Engineer: The target is a cyclophilin-like fold protein from Staphylococcaceae.

Target sequence: MSKVTFTIDSITFSANIFDNVTSQYLLEKLPLSITMHDLNNNEKYHDFNDAFPTNMQEIKHIHKGDIMLYQDSYLVIFYKSFTTTFSYTPVGTITHPDSLDVLNSISDVDITIKSLS

Starting minibinder: MTREEYEEEFNEMKKQFRRMASSLSDEKRKEAEELLYQLYIALMNGSSDEEIEEIISKLEKVMA

Folding the sequences together gives this model.
Amino acid sequence: MSKVTFTIDSITFSANIFDNVTSQYLLEKLPLSITMHDLNNNEKYHDFNDAFPTNMQEIKHIHKGDIMLYQDSYLVIFYKSFTTTFSYTPVGTITHPDSLDVLNSISDVDITIKSLS
Amino acid sequence: MTREEYEEEFNEMKKQFRRMASSLSDEKRKEAEELLYQLYIALMNGSSDEEIEEIISKLEKVMA
Repeated sequence: MSKVTFTIDSITFSANIFDNVTSQYLLEKLPLSITMHDLNNNEKYHDFNDAFPTNMQEIKHIHKGDIMLYQDSYLVIFYKSFTTTFSYTPVGTITHPDSLDVLNSISDVDITIKSLS
Repeated sequence: MTREEYEEEFNEMKKQFRRMASSLSDEKRKEAEELLYQLYIALMNGSSDEEIEEIISKLEKVMA
């Protein structure tokens, strides 16, 4: 697994990124500064304008801290756990998911994503 | 349509938009971007067929 950081304002979240072609496509874009929007008070998402390679899977159980790709261009960070019937390509997980509670009740966030070694 | 069929249509409309975005006027491109945003939200929230189909119809007209 590769390690990355997500930084919102002065708060940094560490994440482990899986070893798959979808995740490697994301890693090749780093460093990134993007705006992520909120949906349903359980996810932050960003729509890239270009297509990622995909391997969509039936997930069923989203866990707080999951990082997924929806279809071929929606990067999603889930900050709550819930059941879903949507398919996603797994990208990675936030290392300390309880730290994501700060994302509650915030609509748009600007996020910087950087590689770590 | 089923939710899965709407998701497939959404995916195809995103692909179409990528292919033609540079040939749309600025006004039409911004309108299509807003409708694609609305469609994503409608799908994720389980909106009615009528609401989803209305957004799809508007998006088809913008990209015609």

Analyst: All structures here are models, so every effect on binding is computed rather than measured.

Engineer: The first candidate is K14Y. The binder's K14, on helix 1, forms a salt bridge with the target's D47. Does the swap compromise recognition of the target?

Analyst: Yes, predicted recognition is badly compromised, and the model finds no reliable pose. Tyrosine is bulkier and uncharged, so it probably leaves D47 without a partner. The starting design remains the incumbent.

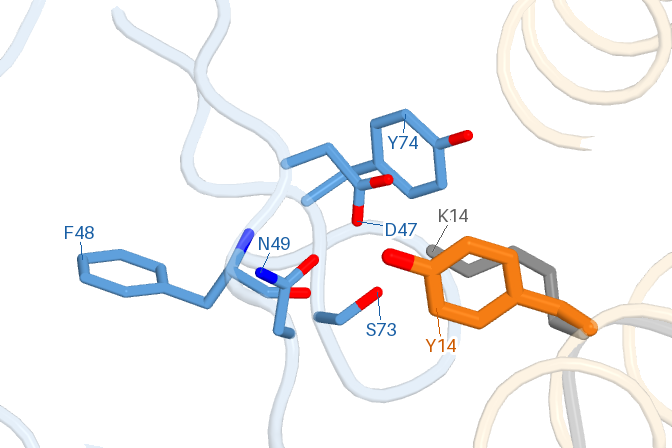
K14Y laid onto the earlier pose near target D47, N49 and Y74, with the old side chain gray, the new one orange and target residues blue. Each close-up shows one of several predicted models, with close polar atoms joined by dashes; the text follows the consensus of the predictions, so the two can differ.

Engineer: On helix 2, the binder's N45 hydrogen-bonds to the target's N40. Would it bind better or worse after N45S?

Analyst: Worse, by prediction, with an uncertain placement. Serine can hydrogen-bond too, but it may be too short to reach N40. The swap is dropped.

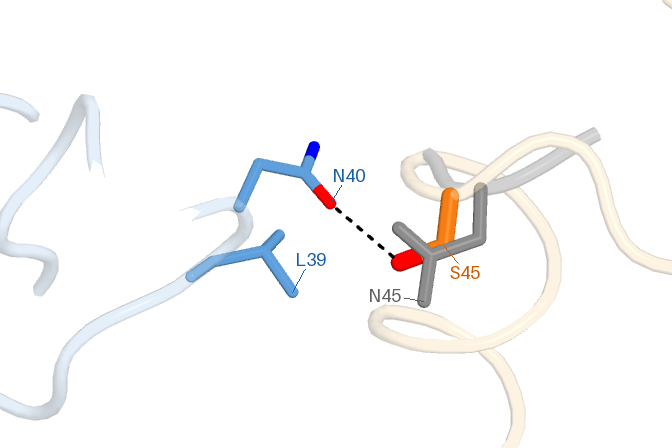
N45S beside target L39 and N40.

Engineer: The binder's R3, early in helix 1, hydrogen-bonds to the target's T85, backbone included, and rests against T85 and F86. Tighter or looser binding after R3K?

Analyst: Much looser in the prediction, and no dependable pose emerges. Lysine keeps the charge, so what's missing is probably arginine's flat guanidinium group, which can donate several hydrogen bonds at once.

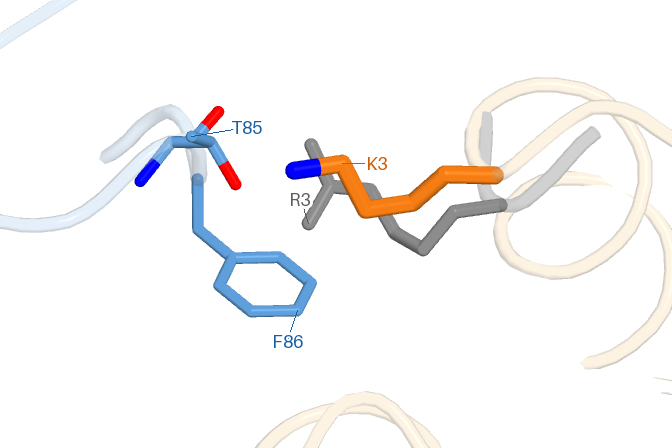
R3K beside target T85 and F86.

Engineer: The binder's Y40, on helix 2, lies against the target's L39, Y45, Y70 and Y74 and hydrogen-bonds to its E43. Does Y40V reduce the binder's hold?

Analyst: Yes, the predicted hold is reduced, and the docking is uncertain. Valine is likely too small to fill that largely aromatic patch, and it has no hydroxyl for E43.

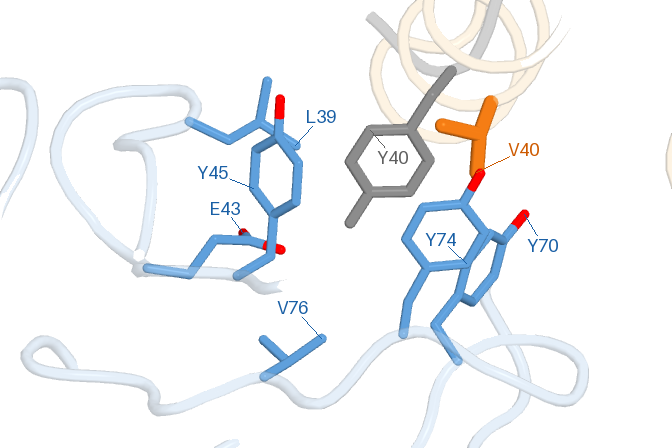
Y40V among target L39, E43, Y45, Y70 and Y74.

Engineer: Next is F10Q with Y40F. The binder's F10, on helix 1, touches the target's Q71 and Y74, and Y40 sits as before. If these were the only differences from the incumbent, would binding remain the same?

Analyst: No, it is expected to fall sharply, with no trustworthy pose. One swap removes a ring and the other removes the hydroxyl that meets the target's E43. Either could matter, and the pair doesn't separate them.

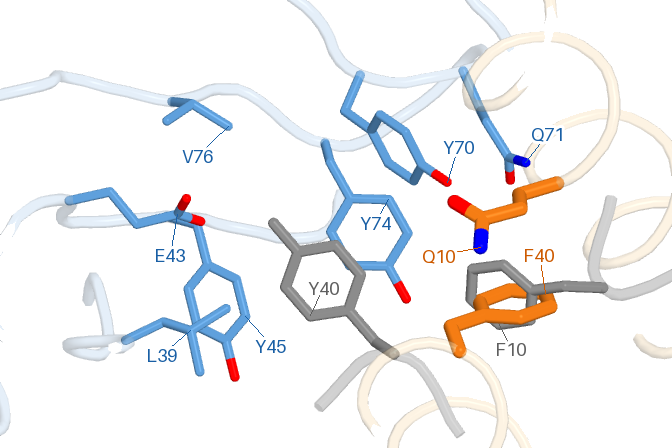
F10Q and Y40F laid onto the earlier pose near target E43, Y70, Q71 and Y74.

Engineer: Now F10Y, at that same contact with Q71 and Y74, comes with M44R. The binder's M44, on helix 2, nestles against the target's L39, Y70 and F86. Does the pair compromise recognition?

Analyst: Yes, modelled recognition suffers, and the placement is unclear. Both swaps make a nonpolar side chain larger and more polar, but I can't assign the loss to either.

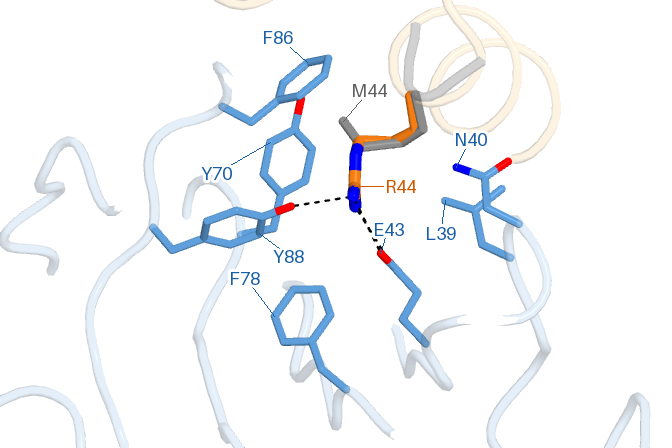
M44R near target L39, E43, Y70, F86 and Y88.

Engineer: The binder's L43, also on helix 2, only grazes the target's F86. Better or worse after L43E?

Analyst: Much worse, the model suggests, and it settles on no pose. So faint a contact doesn't explain that. Perhaps the leucine helps hold the binder's helices together, a job that a charged glutamate would do poorly.

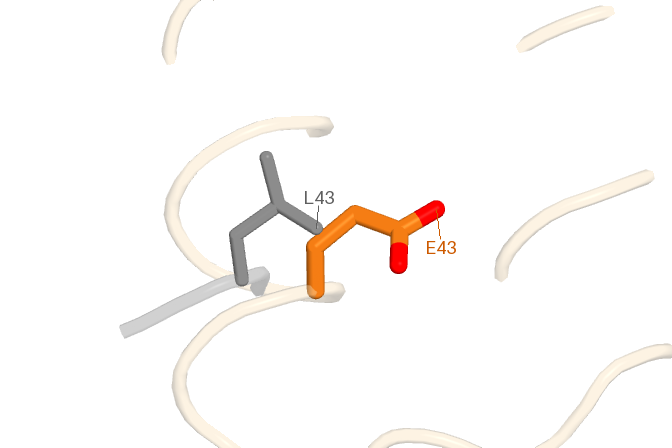
L43E laid onto the earlier pose, with no target residue close enough to draw.

Engineer: The binder's Y37, on helix 2, leans on the target's Y45. Tighter or looser with Y37F?

Analyst: Looser, as computed, and without a convincing pose. The ring survives and the lost hydroxyl has no modelled hydrogen bond to the target, so the contacts leave this unexplained. The starting design is still the incumbent.

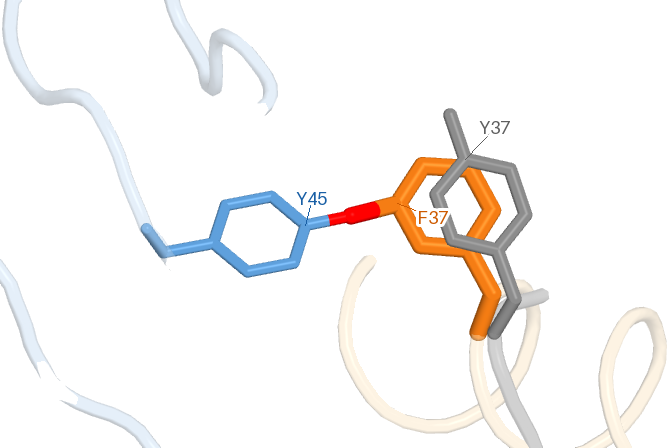
Y37F beside target Y45.

Engineer: The binder's N11, on helix 1, touches the target's Q71. Does N11L weaken the hold?

Analyst: No, the predicted hold becomes much firmer. L11 lies against both Q71 and D72 in that target loop. The asparagine makes no hydrogen bond there, so leucine likely covers more surface at little cost, and it also favors a helix more. This candidate becomes the incumbent.

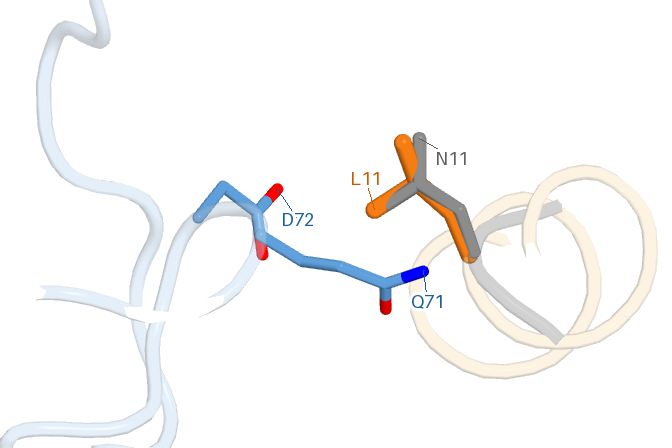
N11L beside target Q71 and D72.

Engineer: The binder's L36, on helix 2, just brushes the target's Y74. If L36Q were the only difference from that incumbent, would binding stay the same?

Analyst: No, it is predicted to increase. Q36 lightly brushes the target's D47 and Y74. The binder's Y37 gains contact with the target's H37, while its F10 loses contact with Q71. A polar amide may suit the edge near D47, though such faint contacts make that tentative. The incumbent now carries N11L and L36Q.

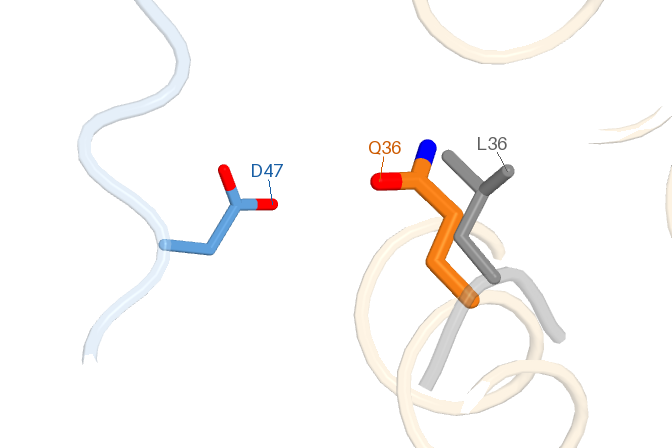
L36Q near target D47.

Engineer: In this incumbent, the binder's K14 pairs with the target's D47 and also rests on Y74. Does K14A compromise recognition?

Analyst: Yes, severely in the prediction, which offers no reliable pose. Alanine lacks both the charge and the long carbon chain. Since a small residue fares poorly just as a large one does, the lost salt bridge is a plausible common cause.

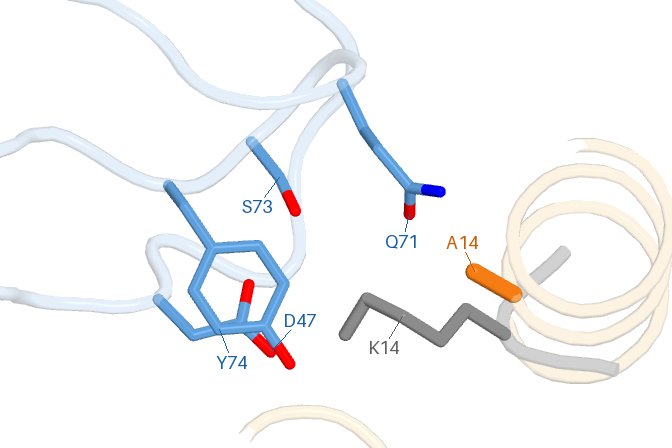
K14A near target D47, Q71, S73 and Y74.

Engineer: Next, Y40V comes with M44Y. The binder's Y40 meets the target's L39, E43 and three tyrosines, and its M44 meets L39, Y70 and F86. Better or worse?

Analyst: Far worse, by prediction. V40 keeps only Y74. Y44 touches the target's N40 and F86 and hydrogen-bonds to N42, but gives up L39 and Y70. The binder's F10 regains Q71, and its E7 loses F86. The new ring apparently doesn't replace the one removed, so neither swap is kept.

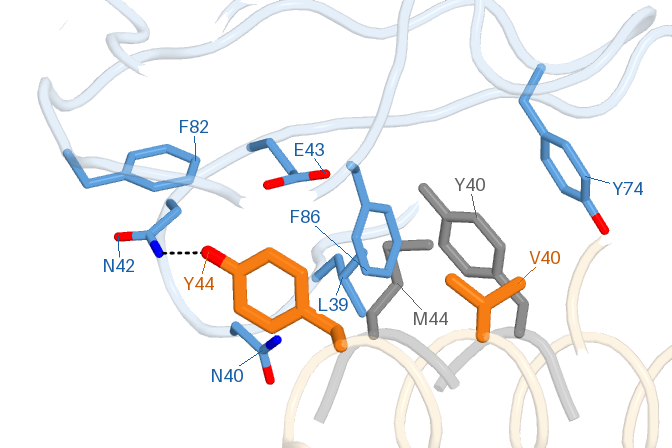
Y40V and M44Y among target L39, N40, N42, Y74 and F86.

Engineer: And Y40V alone on this incumbent, where the binder's tyrosine has those same partners? Tighter or looser?

Analyst: Much looser, as modelled, with no settled pose. Valine here is enough for a large loss without M44Y, which suggests that the improvements at 11 and 36 can't make up for an underfilled patch.

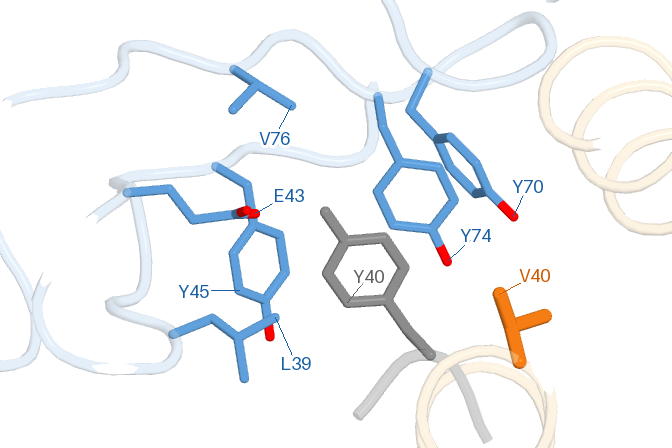
Y40V laid onto the earlier pose among target L39, E43, Y45, Y70 and Y74.

Engineer: The binder's F17, on helix 1, makes only glancing contact with the target's N49. Does F17Q reduce the hold?

Analyst: Yes, the computed hold is reduced. Q17 has no lasting contact with the target. The binder's R18 gains a hydrogen bond to the backbone of N49, but its Y37 loses the target's H37. The ring may help position its neighbors, although the contacts don't establish that.

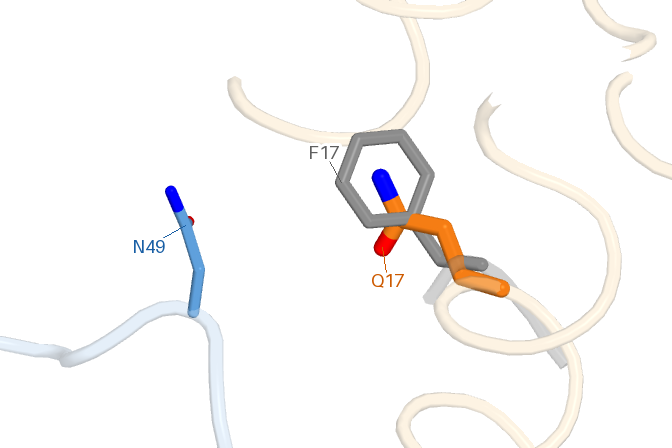
F17Q near target N49.

Engineer: K14Y comes up on this incumbent, replacing the lysine that meets the target's D47 and Y74. With only that difference, would binding remain the same?

Analyst: No, predicted binding drops steeply and the pose is again uncertain. Even with L11 and Q36 present, an aromatic ring seems no substitute for a positive charge beside D47.

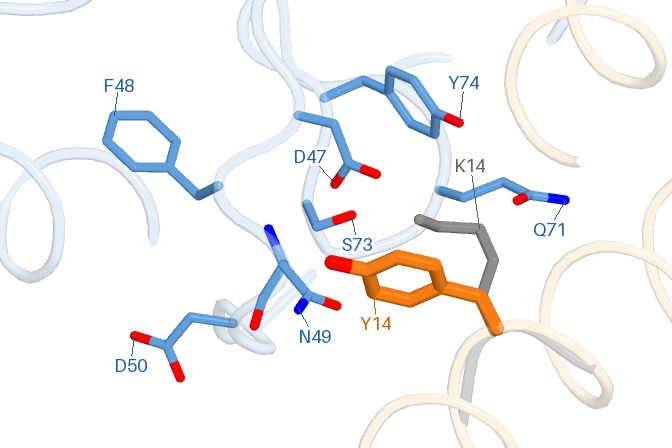
K14Y laid onto the earlier pose near target D47, N49, S73 and Y74.

Engineer: Now K14E with Y40R, changing both the binder's partner for D47 and its ring among the target's tyrosines. Does that compromise recognition?

Analyst: Yes, heavily in the model, which cannot place the binder with confidence. Glutamate would face the like charge of D47, and arginine would put a charge where a ring fits. Both are plausible costs, with unknown shares.

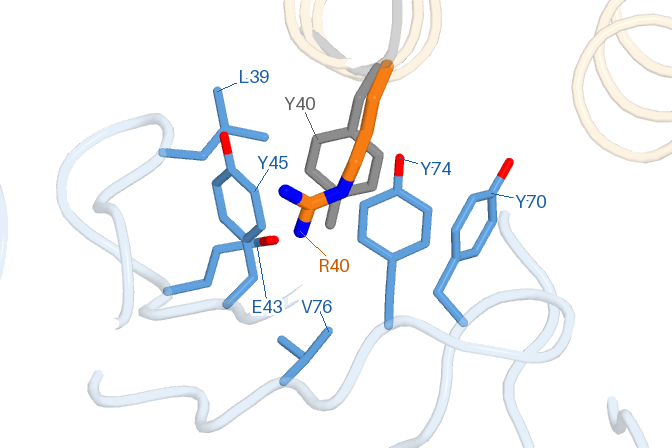
Y40R laid onto the earlier pose among target L39, E43, Y45, Y70 and Y74.

Engineer: The binder's R18, on helix 1, touches the target's N49, forms a salt bridge with D72 and hydrogen-bonds to S73. Better or worse after R18K?

Analyst: Much worse is the prediction, with no credible pose. As at position 3, charge alone seems insufficient. Lysine's single amino group probably can't serve D72 and S73 together.

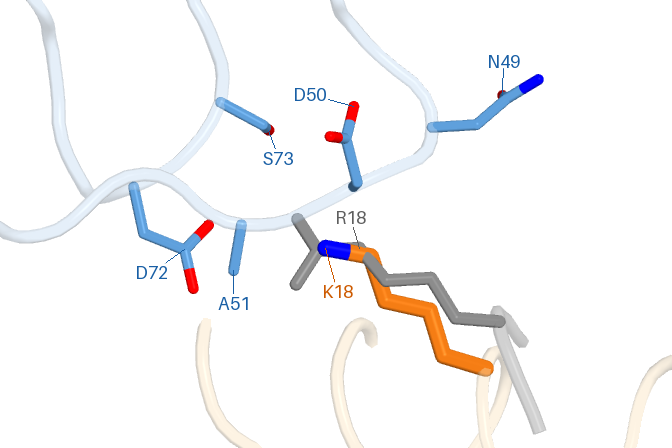
R18K near target N49, D72 and S73.

Engineer: Next is M44R with N45T. The binder's M44 sits against the target's L39, Y70 and F86, and its N45 hydrogen-bonds to the target's N40. Tighter or looser?

Analyst: Tighter, according to the prediction. R44 keeps all three contacts, adds a salt bridge with the target's E43, and both touches and hydrogen-bonds to Y88. T45 trades the bond to N40 for contact with L39, and the binder's F17 now rests on N49.

Arginine's long chain may stand in for methionine while its tip reaches polar partners. Still, neither swap appears alone, and M44R fares worse alongside F10Y in the starting design, so the credit goes to the pair. Both join the incumbent.

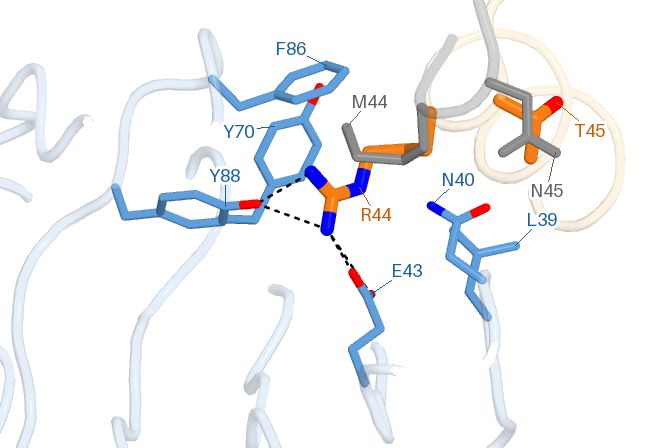
M44R and N45T among target L39, N40, E43, Y70, F86 and Y88.

Engineer: The binder's A42, on helix 2, has no persistent contact with the target. Does A42G reduce the hold?

Analyst: Yes, the predicted hold weakens. G42 has no lasting contact either, yet the binder's distant R3 loses its hydrogen bonds and packing with the target's T85. Glycine may loosen the helix and shift how the binder sits. The swap is dropped.

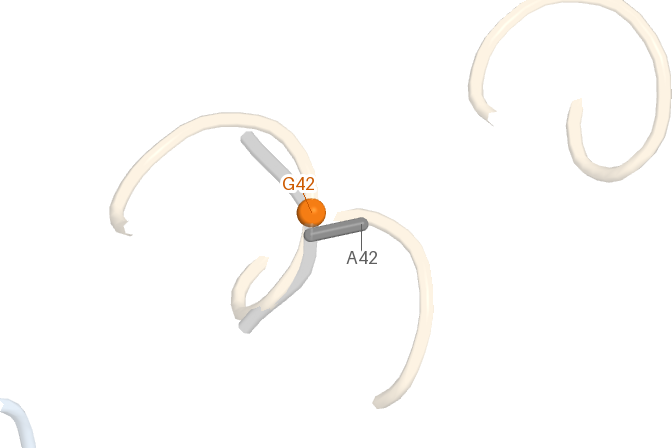
A42G, with no target residue close enough to draw.

Engineer: Which design comes out best overall?

Analyst: The one carrying N11L, L36Q, M44R and N45T. Its interface is modelled with confidence, and it is predicted to bind far better than the start.

Final sequence: MTREEYEEEFLEMKKQFRRMASSLSDEKRKEAEELQYQLYIALRTGSSDEEIEEIISKLEKVMA

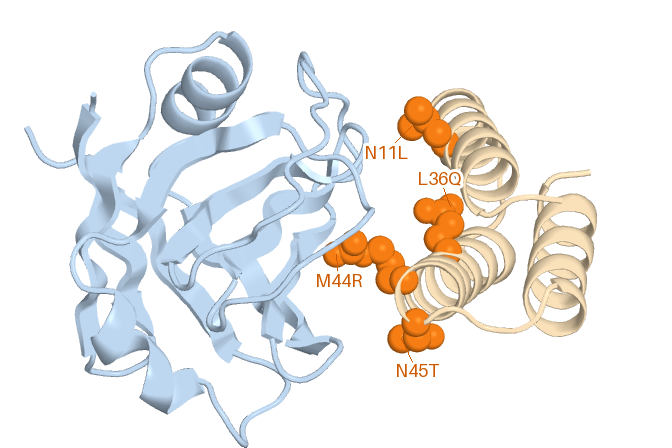
The whole final complex, with the target pale blue, the binder pale orange and side chains that differ from the start as orange spheres.

Engineer: So what does this target want from a binder?

Analyst: On the binder's helix 2, the predictions favor tyrosine at 40, filling the target's patch of L39, Y45, Y70 and Y74 while bonding to E43. They also favor tyrosine at 37, against the target's H37 and Y45, and the R44 and T45 pair, which covers L39 and reaches E43 and Y88. Glutamine suits the rim at 36.

On helix 1, they favor arginine at 3 for the target's T85, lysine at 14 for D47, and arginine at 18 for D72 and S73. Leucine at 11 covers Q71 and D72. The binder's F10 and E7 meet the target's Y74 and Y70, though neither is tested alone.

The predictions argue against lysine in place of R3 or R18, losing the positive charge at 14, or shrinking Y40. They also favor keeping the binder's F17, A42 and L43, since a residue with little or no target contact can still matter.